Mutating a minibinder against flavodoxin

The target is flavodoxin from Bacillota: MIKLKKMVIMLAKVMIVYASMTGNTEEIADILGEELEKYDIEVEIEECISVTPEDLLEYDGALIGGYTYDDGQLPDEFVDFYEDMADVDFSGMVCASFGSGDTFYDEFCLTVDLVETRLKEQGATVPVAGFKVDLDPDEDDVAKAEEYAKTYANALLGNA

The starting binder: DEERFLRQIREIFRRYREPIRRAGARGDEEEVLELRRREGAELLRHFEKYPGLELAREFAERVRRRLRDPELARRGFFP

Predicted structure:
Amino acid sequence: MIKLKKMVIMLAKVMIVYASMTGNTEEIADILGEELEKYDIEVEIEECISVTPEDLLEYDGALIGGYTYDDGQLPDEFVDFYEDMADVDFSGMVCASFGSGDTFYDEFCLTVDLVETRLKEQGATVPVAGFKVDLDPDEDDVAKAEEYAKTYANALLGNA
Amino acid sequence: DEERFLRQIREIFRRYREPIRRAGARGDEEEVLELRRREGAELLRHFEKYPGLELAREFAERVRRRLRDPELARRGFFP
């Protein structure tokens, strides 16, 4: 006798890719992933050095995050991933960008903006503006990240 | 070893993350500042272990600069 009382159906599959120096962007990725799972979305979370932009094509959506250091500096470990995104067609995917920066500098979260722009250029549906955090996520930032994930999930699943 | 240096910094940040967030949620700016000062001191001691690493020297200057201004110190040290 088969013992499965309930079949679990995942509505979509999402990859979250991030670059994080001090753990701030990693924490944002974790919060987003945990919230998305509440919507029956299968989530995989990877550092950018472990995957390629082409790997994202196996997923229904992707969230791509990176910190911005000082004067709008992309993470060194993220540069190749970012450049390689230009060779990938993201049509049919629902994507978003996120990351931490420092409002002390004029180039606040430039990495988030650059990723968002490239996702659009490469054909992705980008339903929400990139999610930005000033330095360490505080409790308000956690709540905002949870709401951001909800908005993204609704767009991914066709509820918006 | 830059990778080891960064990994150890993340461990320091992880230990202070929840206490600082809780103090901030209570509106206890004095406790946030005290915790940030402890975090900064621990980071600076860690950076001293890497005298040949230019990144450690740059990071030390950043932490010292932000510690001099309580408003900046409360906000944290790195993106």

All structures and binding outcomes here are computed predictions from modelled interfaces, not measurements.

1. Do R21H and R66H give this binder better affinity than the starting design has? Binder Arg21, in helix 1, pairs with target Glu27, hydrogen-bonds to the Pro137 backbone and touches Asp138, Glu139 and Val142. Binder Arg66, in helix 3, pairs with target Asp102. Prediction: No, poorer affinity. His21 only grazes target Glu27, and His66 rests on target Leu135. Losing two salt bridges probably hurts.

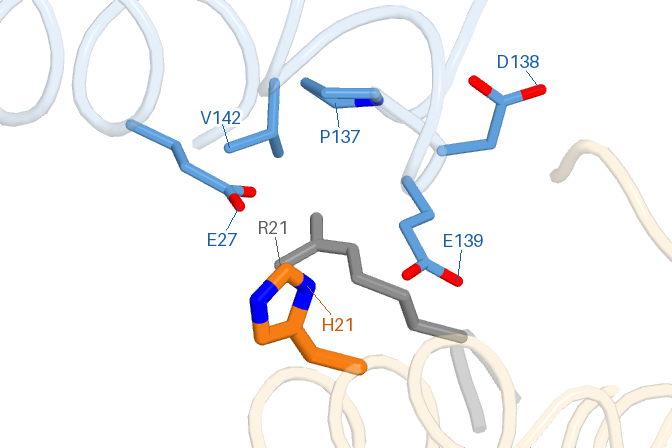
R21H, with the old side chain gray, the new one orange, and target Glu27, Pro137, Asp138, Glu139 and Val142 blue. Each close-up shows one of several predicted models, with close polar atoms joined by dashes; some don't hold up in repeat predictions, and the text doesn't count them.

2. Weaker or stronger: the binder with R10L and R66F? Its Arg10, in helix 1, hydrogen-bonds to the backbone of target Ser20 and Met21, while its Arg66 pairs with target Asp102. Prediction: Weaker. Leu10 lies against target Thr22, and Phe66 hardly reaches the target. Neither nonpolar side chain can replace arginine's polar bonds, a likely cost.

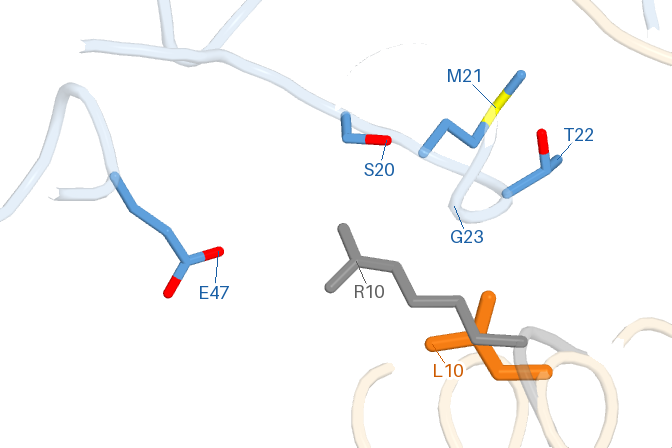
R10L near target Ser20, Met21, Thr22 and Gly23.

3. Can you tell me whether E58R with L67G improves or worsens binding? In binder helix 3, Glu58 hydrogen-bonds to target Tyr69 near the like-charged Asp70, while binder Leu67 has no lasting contact. Prediction: Worsens it. Arg58 gains a salt bridge to target Asp70, but helix 1 loses several contacts. Glycine may also destabilize helix 3.

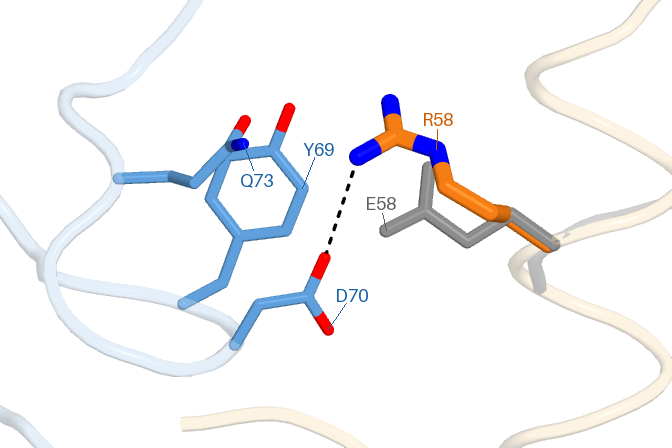
E58R near target Tyr69, Asp70 and Gln73, with the old binder laid onto the new pose.

4. Do I9L and E58Q give better affinity than the running best has? Binder Ile9, in helix 1, makes no steady contact, and Glu58 bonds to target Tyr69. Prediction: No, about equal affinity, so the starting design stays. Neither new residue engages the target. Relief from repulsion by target Asp70 may offset the lost hydrogen bond.

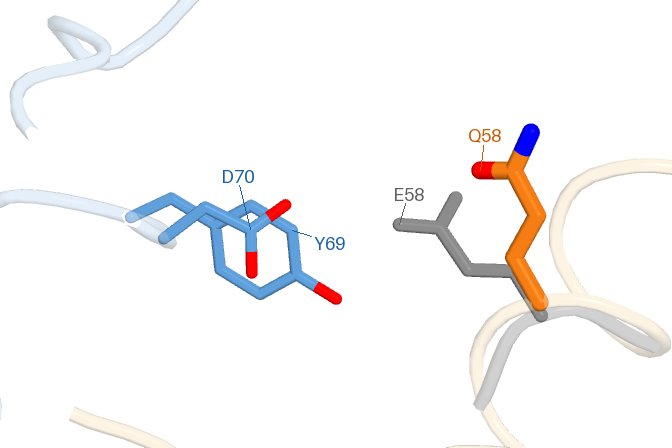
E58Q beside target Tyr69 and Asp70.

5. Weaker or stronger: the binder with L67G and P79F? Its Leu67 has no regular partner. Its terminal Pro79 nestles against target Thr68, Tyr69 and Gly101, with a backbone hydrogen bond to target Thr22. Prediction: Much weaker. No reliable pose emerges, so contacts cannot explain the result.

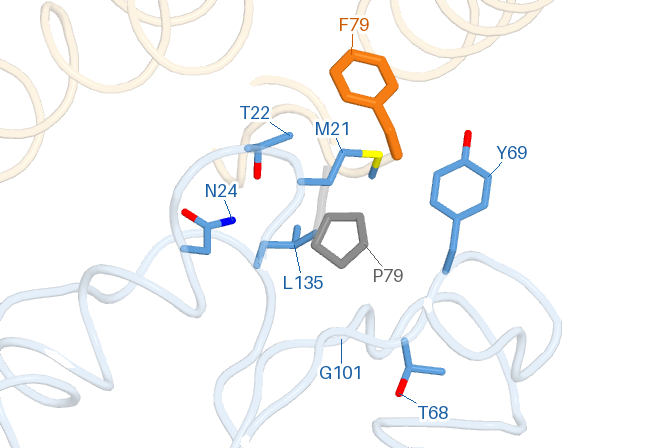
P79F laid onto the earlier design's pose, near target Thr22, Thr68, Tyr69 and Gly101.

6. Does R17K with P79T improve or worsen binding? Binder Arg17, in helix 1, forms a salt bridge with target Glu27, and Pro79 sits among the target's loops. Prediction: Worsens it greatly. Lys17 keeps the bridge, while Thr79 bonds to target Asn24, Thr68 and Ser100 but leaves Tyr69. Extra hydrogen bonds may be a poor trade for proline's fit, though neither mutation is tested alone.

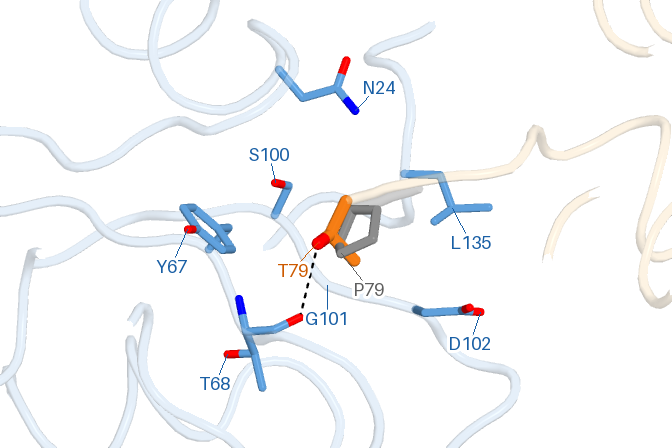
P79T among target Asn24, Thr68, Ser100, Gly101 and Asp102.

7. Does F13K give better affinity than the running best has? Binder Phe13, in helix 1, leans on target Thr22. Prediction: Yes, better affinity, and F13K is carried forward. Lys13 keeps that contact, hydrogen-bonds to target Thr22 and Asn24, and forms a salt bridge with Asp136. A flexible chain ending in an amine appears to suit this polar, acidic spot better than a nonpolar ring.

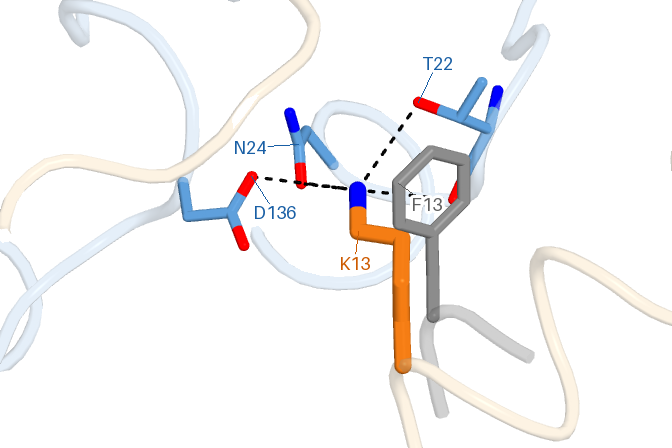
F13K with target Thr22, Asn24 and Asp136.

8. Weaker or stronger: the binder with G24A and P79F? Its Gly24, in helix 1, grazes target Glu139, and its Pro79 now touches target Thr68, Tyr69, Gly101 and Leu135. Prediction: Much weaker. Ala24 adds little. Phe79 reaches target Met21 and Tyr67, but binder Glu58 and Phe59 stop packing against target Tyr69, suggesting that the larger ring crowds them out.

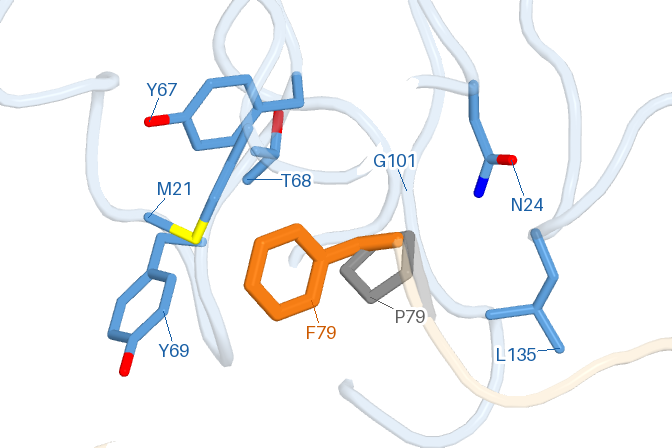
P79F among target Met21, Tyr67, Tyr69 and Gly101.

9. Can you tell me whether R36K with E58R improves or worsens binding? Binder Arg36, in helix 2, lies against target Asp136 in a salt bridge, and Glu58 bonds to and rests on target Tyr69. Prediction: Worsens it greatly. Lys36 keeps only the bridge, Arg58 finds no steady partner, and binder Phe59 loses target Tyr69. Looser packing at both sites may be responsible.

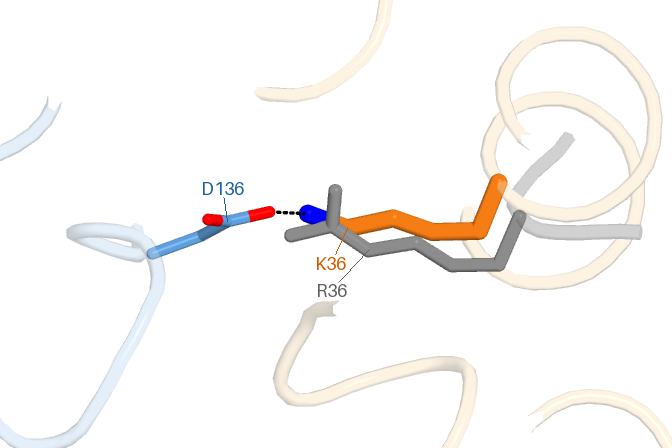
R36K beside target Asp136.

10. Do R21Y and P79Y give better affinity than the running best has? Binder Arg21 holds target Glu27, Pro137 and Val142, while Pro79 tucks against target Tyr69 and Gly101. Prediction: No, far poorer affinity. Tyr21 retains only target Val142. Tyr79 reaches target Tyr67 and Asp70, while binder Glu58 and Phe59 lose target Tyr69. Lost polar bonds and crowding could both contribute.

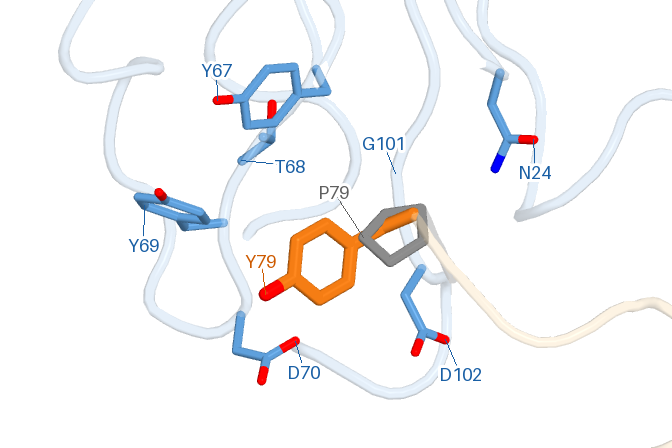
P79Y among target Tyr67, Tyr69, Asp70 and Gly101.

11. Weaker or stronger: the binder with G24Y and E58W? Its Gly24 skims target Glu139, and its Glu58 hydrogen-bonds to target Tyr69. Prediction: Much weaker. Tyr24 meets target Asp138, and Trp58 touches target Tyr69 without the bond. Binder Lys13 and Arg21 also lose contacts, so the added bulk may unsettle the fit.

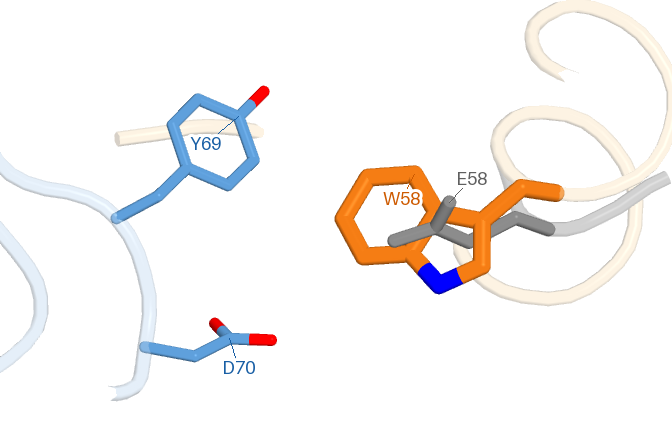
E58W beside target Tyr69 and Asp70.

12. Does R10Y with R21Q improve or worsen binding? Binder Arg10 bonds to the backbone of target Met21, and Arg21 pairs with target Glu27. Prediction: Worsens it greatly. Tyr10 touches only target Gly23. Gln21 hydrogen-bonds to target Glu27 and Pro137 but is uncharged. The missing backbone bond and salt bridge are plausible causes.

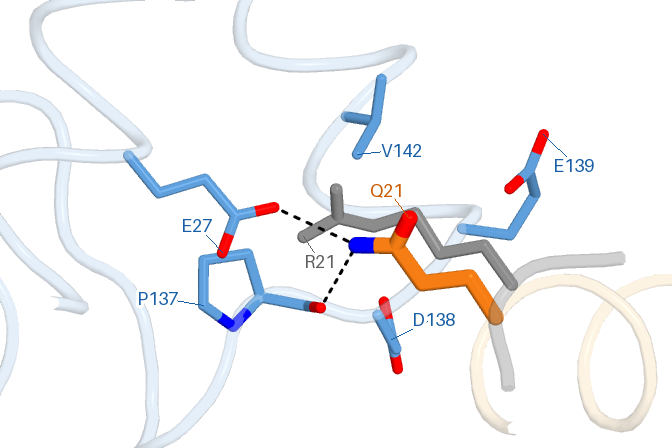
R21Q near target Glu27, Pro137 and Asp138.

13. Do I9L and L72R give better affinity than the running best has? Binder Ile9 now touches target Thr22, while Leu72, in helix 4, has no steady partner. Prediction: Yes, better affinity, and both are kept. Leu9 stays on target Thr22, Arg72 meets target Phe104, and binder Arg62 regains a salt bridge to target Asp70. Added positive charge may suit this acidic surface, but neither mutation is isolated.

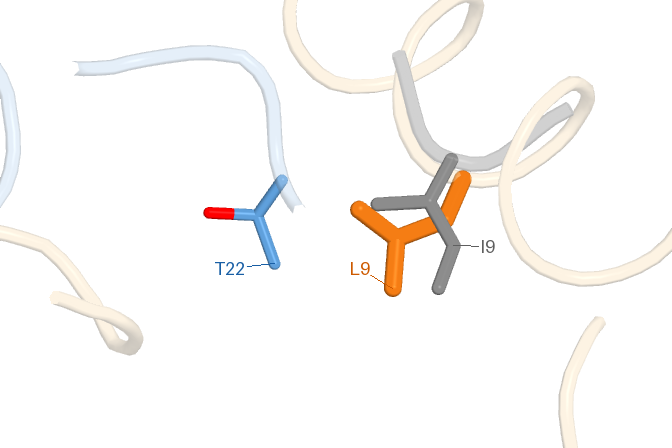
I9L beside target Thr22.

14. Weaker or stronger: the binder with R75Q and G76A? Its Arg75, in helix 4, forms salt bridges with target Asp134, Asp138 and Asp141. Its Gly76, in the following loop, brushes target Leu135 and Asp136. Prediction: Much weaker. Gln75 keeps only target Leu135, and Ala76 presses on target Asp136. Removing the charge from this aspartate cluster is the likeliest cause.

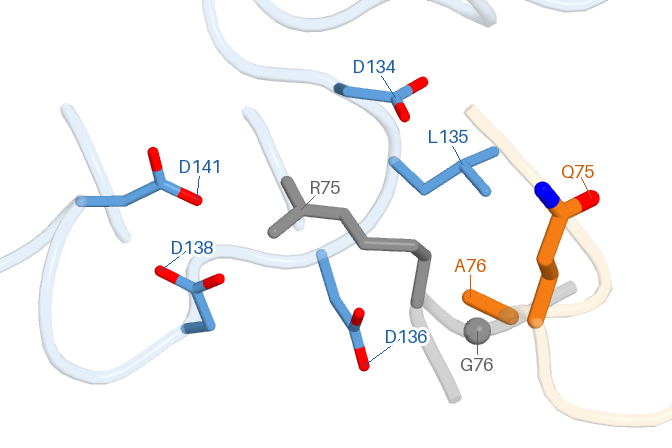
R75Q and G76A with target Asp134, Leu135, Asp136, Asp138 and Asp141.

15. Can you tell me whether E54A improves or worsens binding? Binder Glu54, in helix 3, has no lasting target contact. Prediction: Neither; it looks neutral, and the running best stays. Ala54 makes no contact either, which probably explains why.

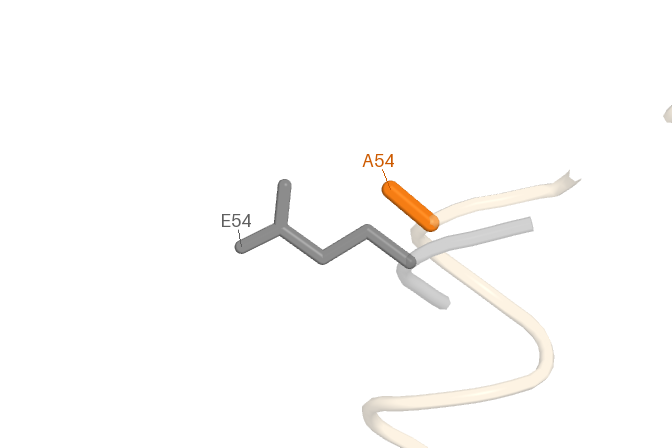
E54A, with no target residue close enough to draw.

16. Do K13L and R17Y give better affinity than the running best has? Binder Lys13 links target Thr22, Asn24 and Asp136, and Arg17 pairs with target Glu27. Prediction: No, far poorer affinity. The binder shifts, both new residues settle on target Met21 and Thr22, and Tyr17 bonds to target Glu26. The lost salt bridges probably help position helix 1.

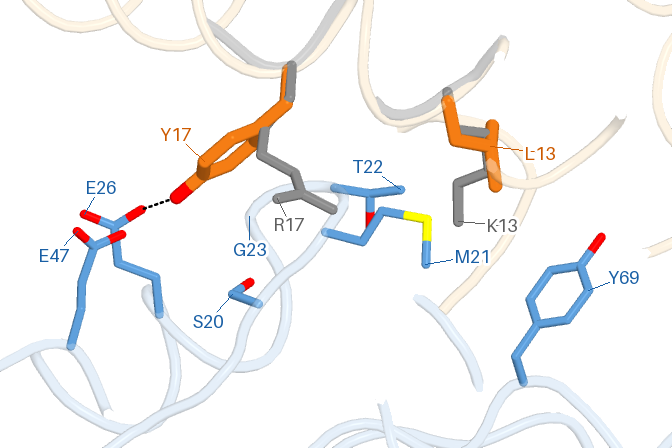
K13L and R17Y near target Met21, Thr22, Glu26 and Tyr69, with the old binder laid onto the new pose.

17. Weaker or stronger: the binder with E54A and R66Y? Its Glu54 has no target partner, and its Arg66 pairs with target Asp102. Prediction: Stronger, and both are kept. Tyr66 hydrogen-bonds to and lies against target Asp102, while binder Arg72 trades target Phe104 for Asp102, Thr103 and Asp134. Since E54A alone looks neutral in step 15, R66Y probably drives the gain, perhaps by letting Arg72 reach those aspartates.

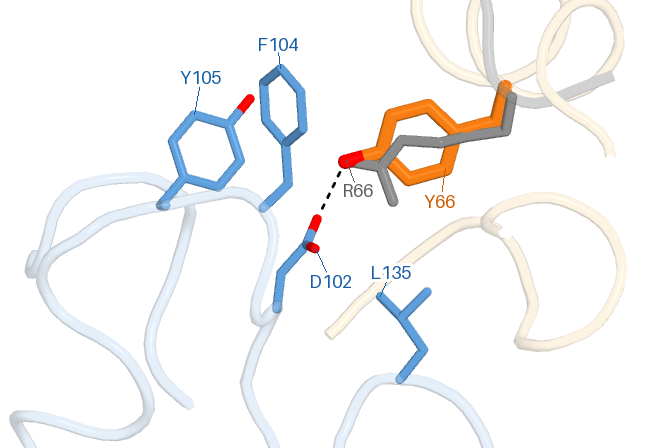
R66Y near target Asp102, Phe104, Tyr105 and Leu135.

The best design overall carries I9L, F13K, E54A, R66Y and L72R, and is predicted to bind far better than the start, with a confidently modelled interface: DEERFLRQLREIKRRYREPIRRAGARGDEEEVLELRRREGAELLRHFEKYPGLALAREFAERVRRYLRDPERARRGFFP

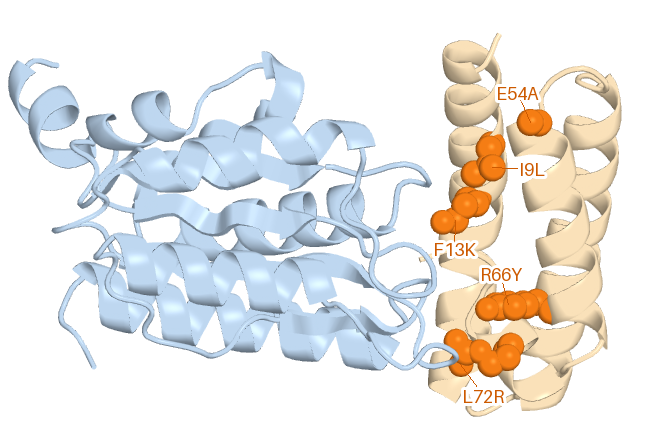
The final complex, with the target pale blue, the binder pale orange and the changed side chains as orange spheres.

What does this target want from a binder? The predictions favor positive side chains facing its acidic residues: binder Lys13 and Arg36 at target Asp136, Arg17 and Arg21 at target Glu27, Arg62 at target Asp70 and Asp102, Arg72 at target Asp102 and Asp134, and Arg75 at target Asp134, Asp138 and Asp141. At binder position 66, they favor tyrosine, which offers both packing and a hydrogen bond.

They also favor a close fit around target Met21, Thr22 and Tyr69, supplied by the binder's nonpolar Leu6, Leu9, Phe59, Phe78 and compact Pro79, with Arg10 bonding to the target backbone. They argue against replacing Pro79, removing the charge at binder positions 10, 13, 17, 21 or 75, and adding bulk at 24 and 58, although these warnings rest on paired mutations whose separate effects are uncertain.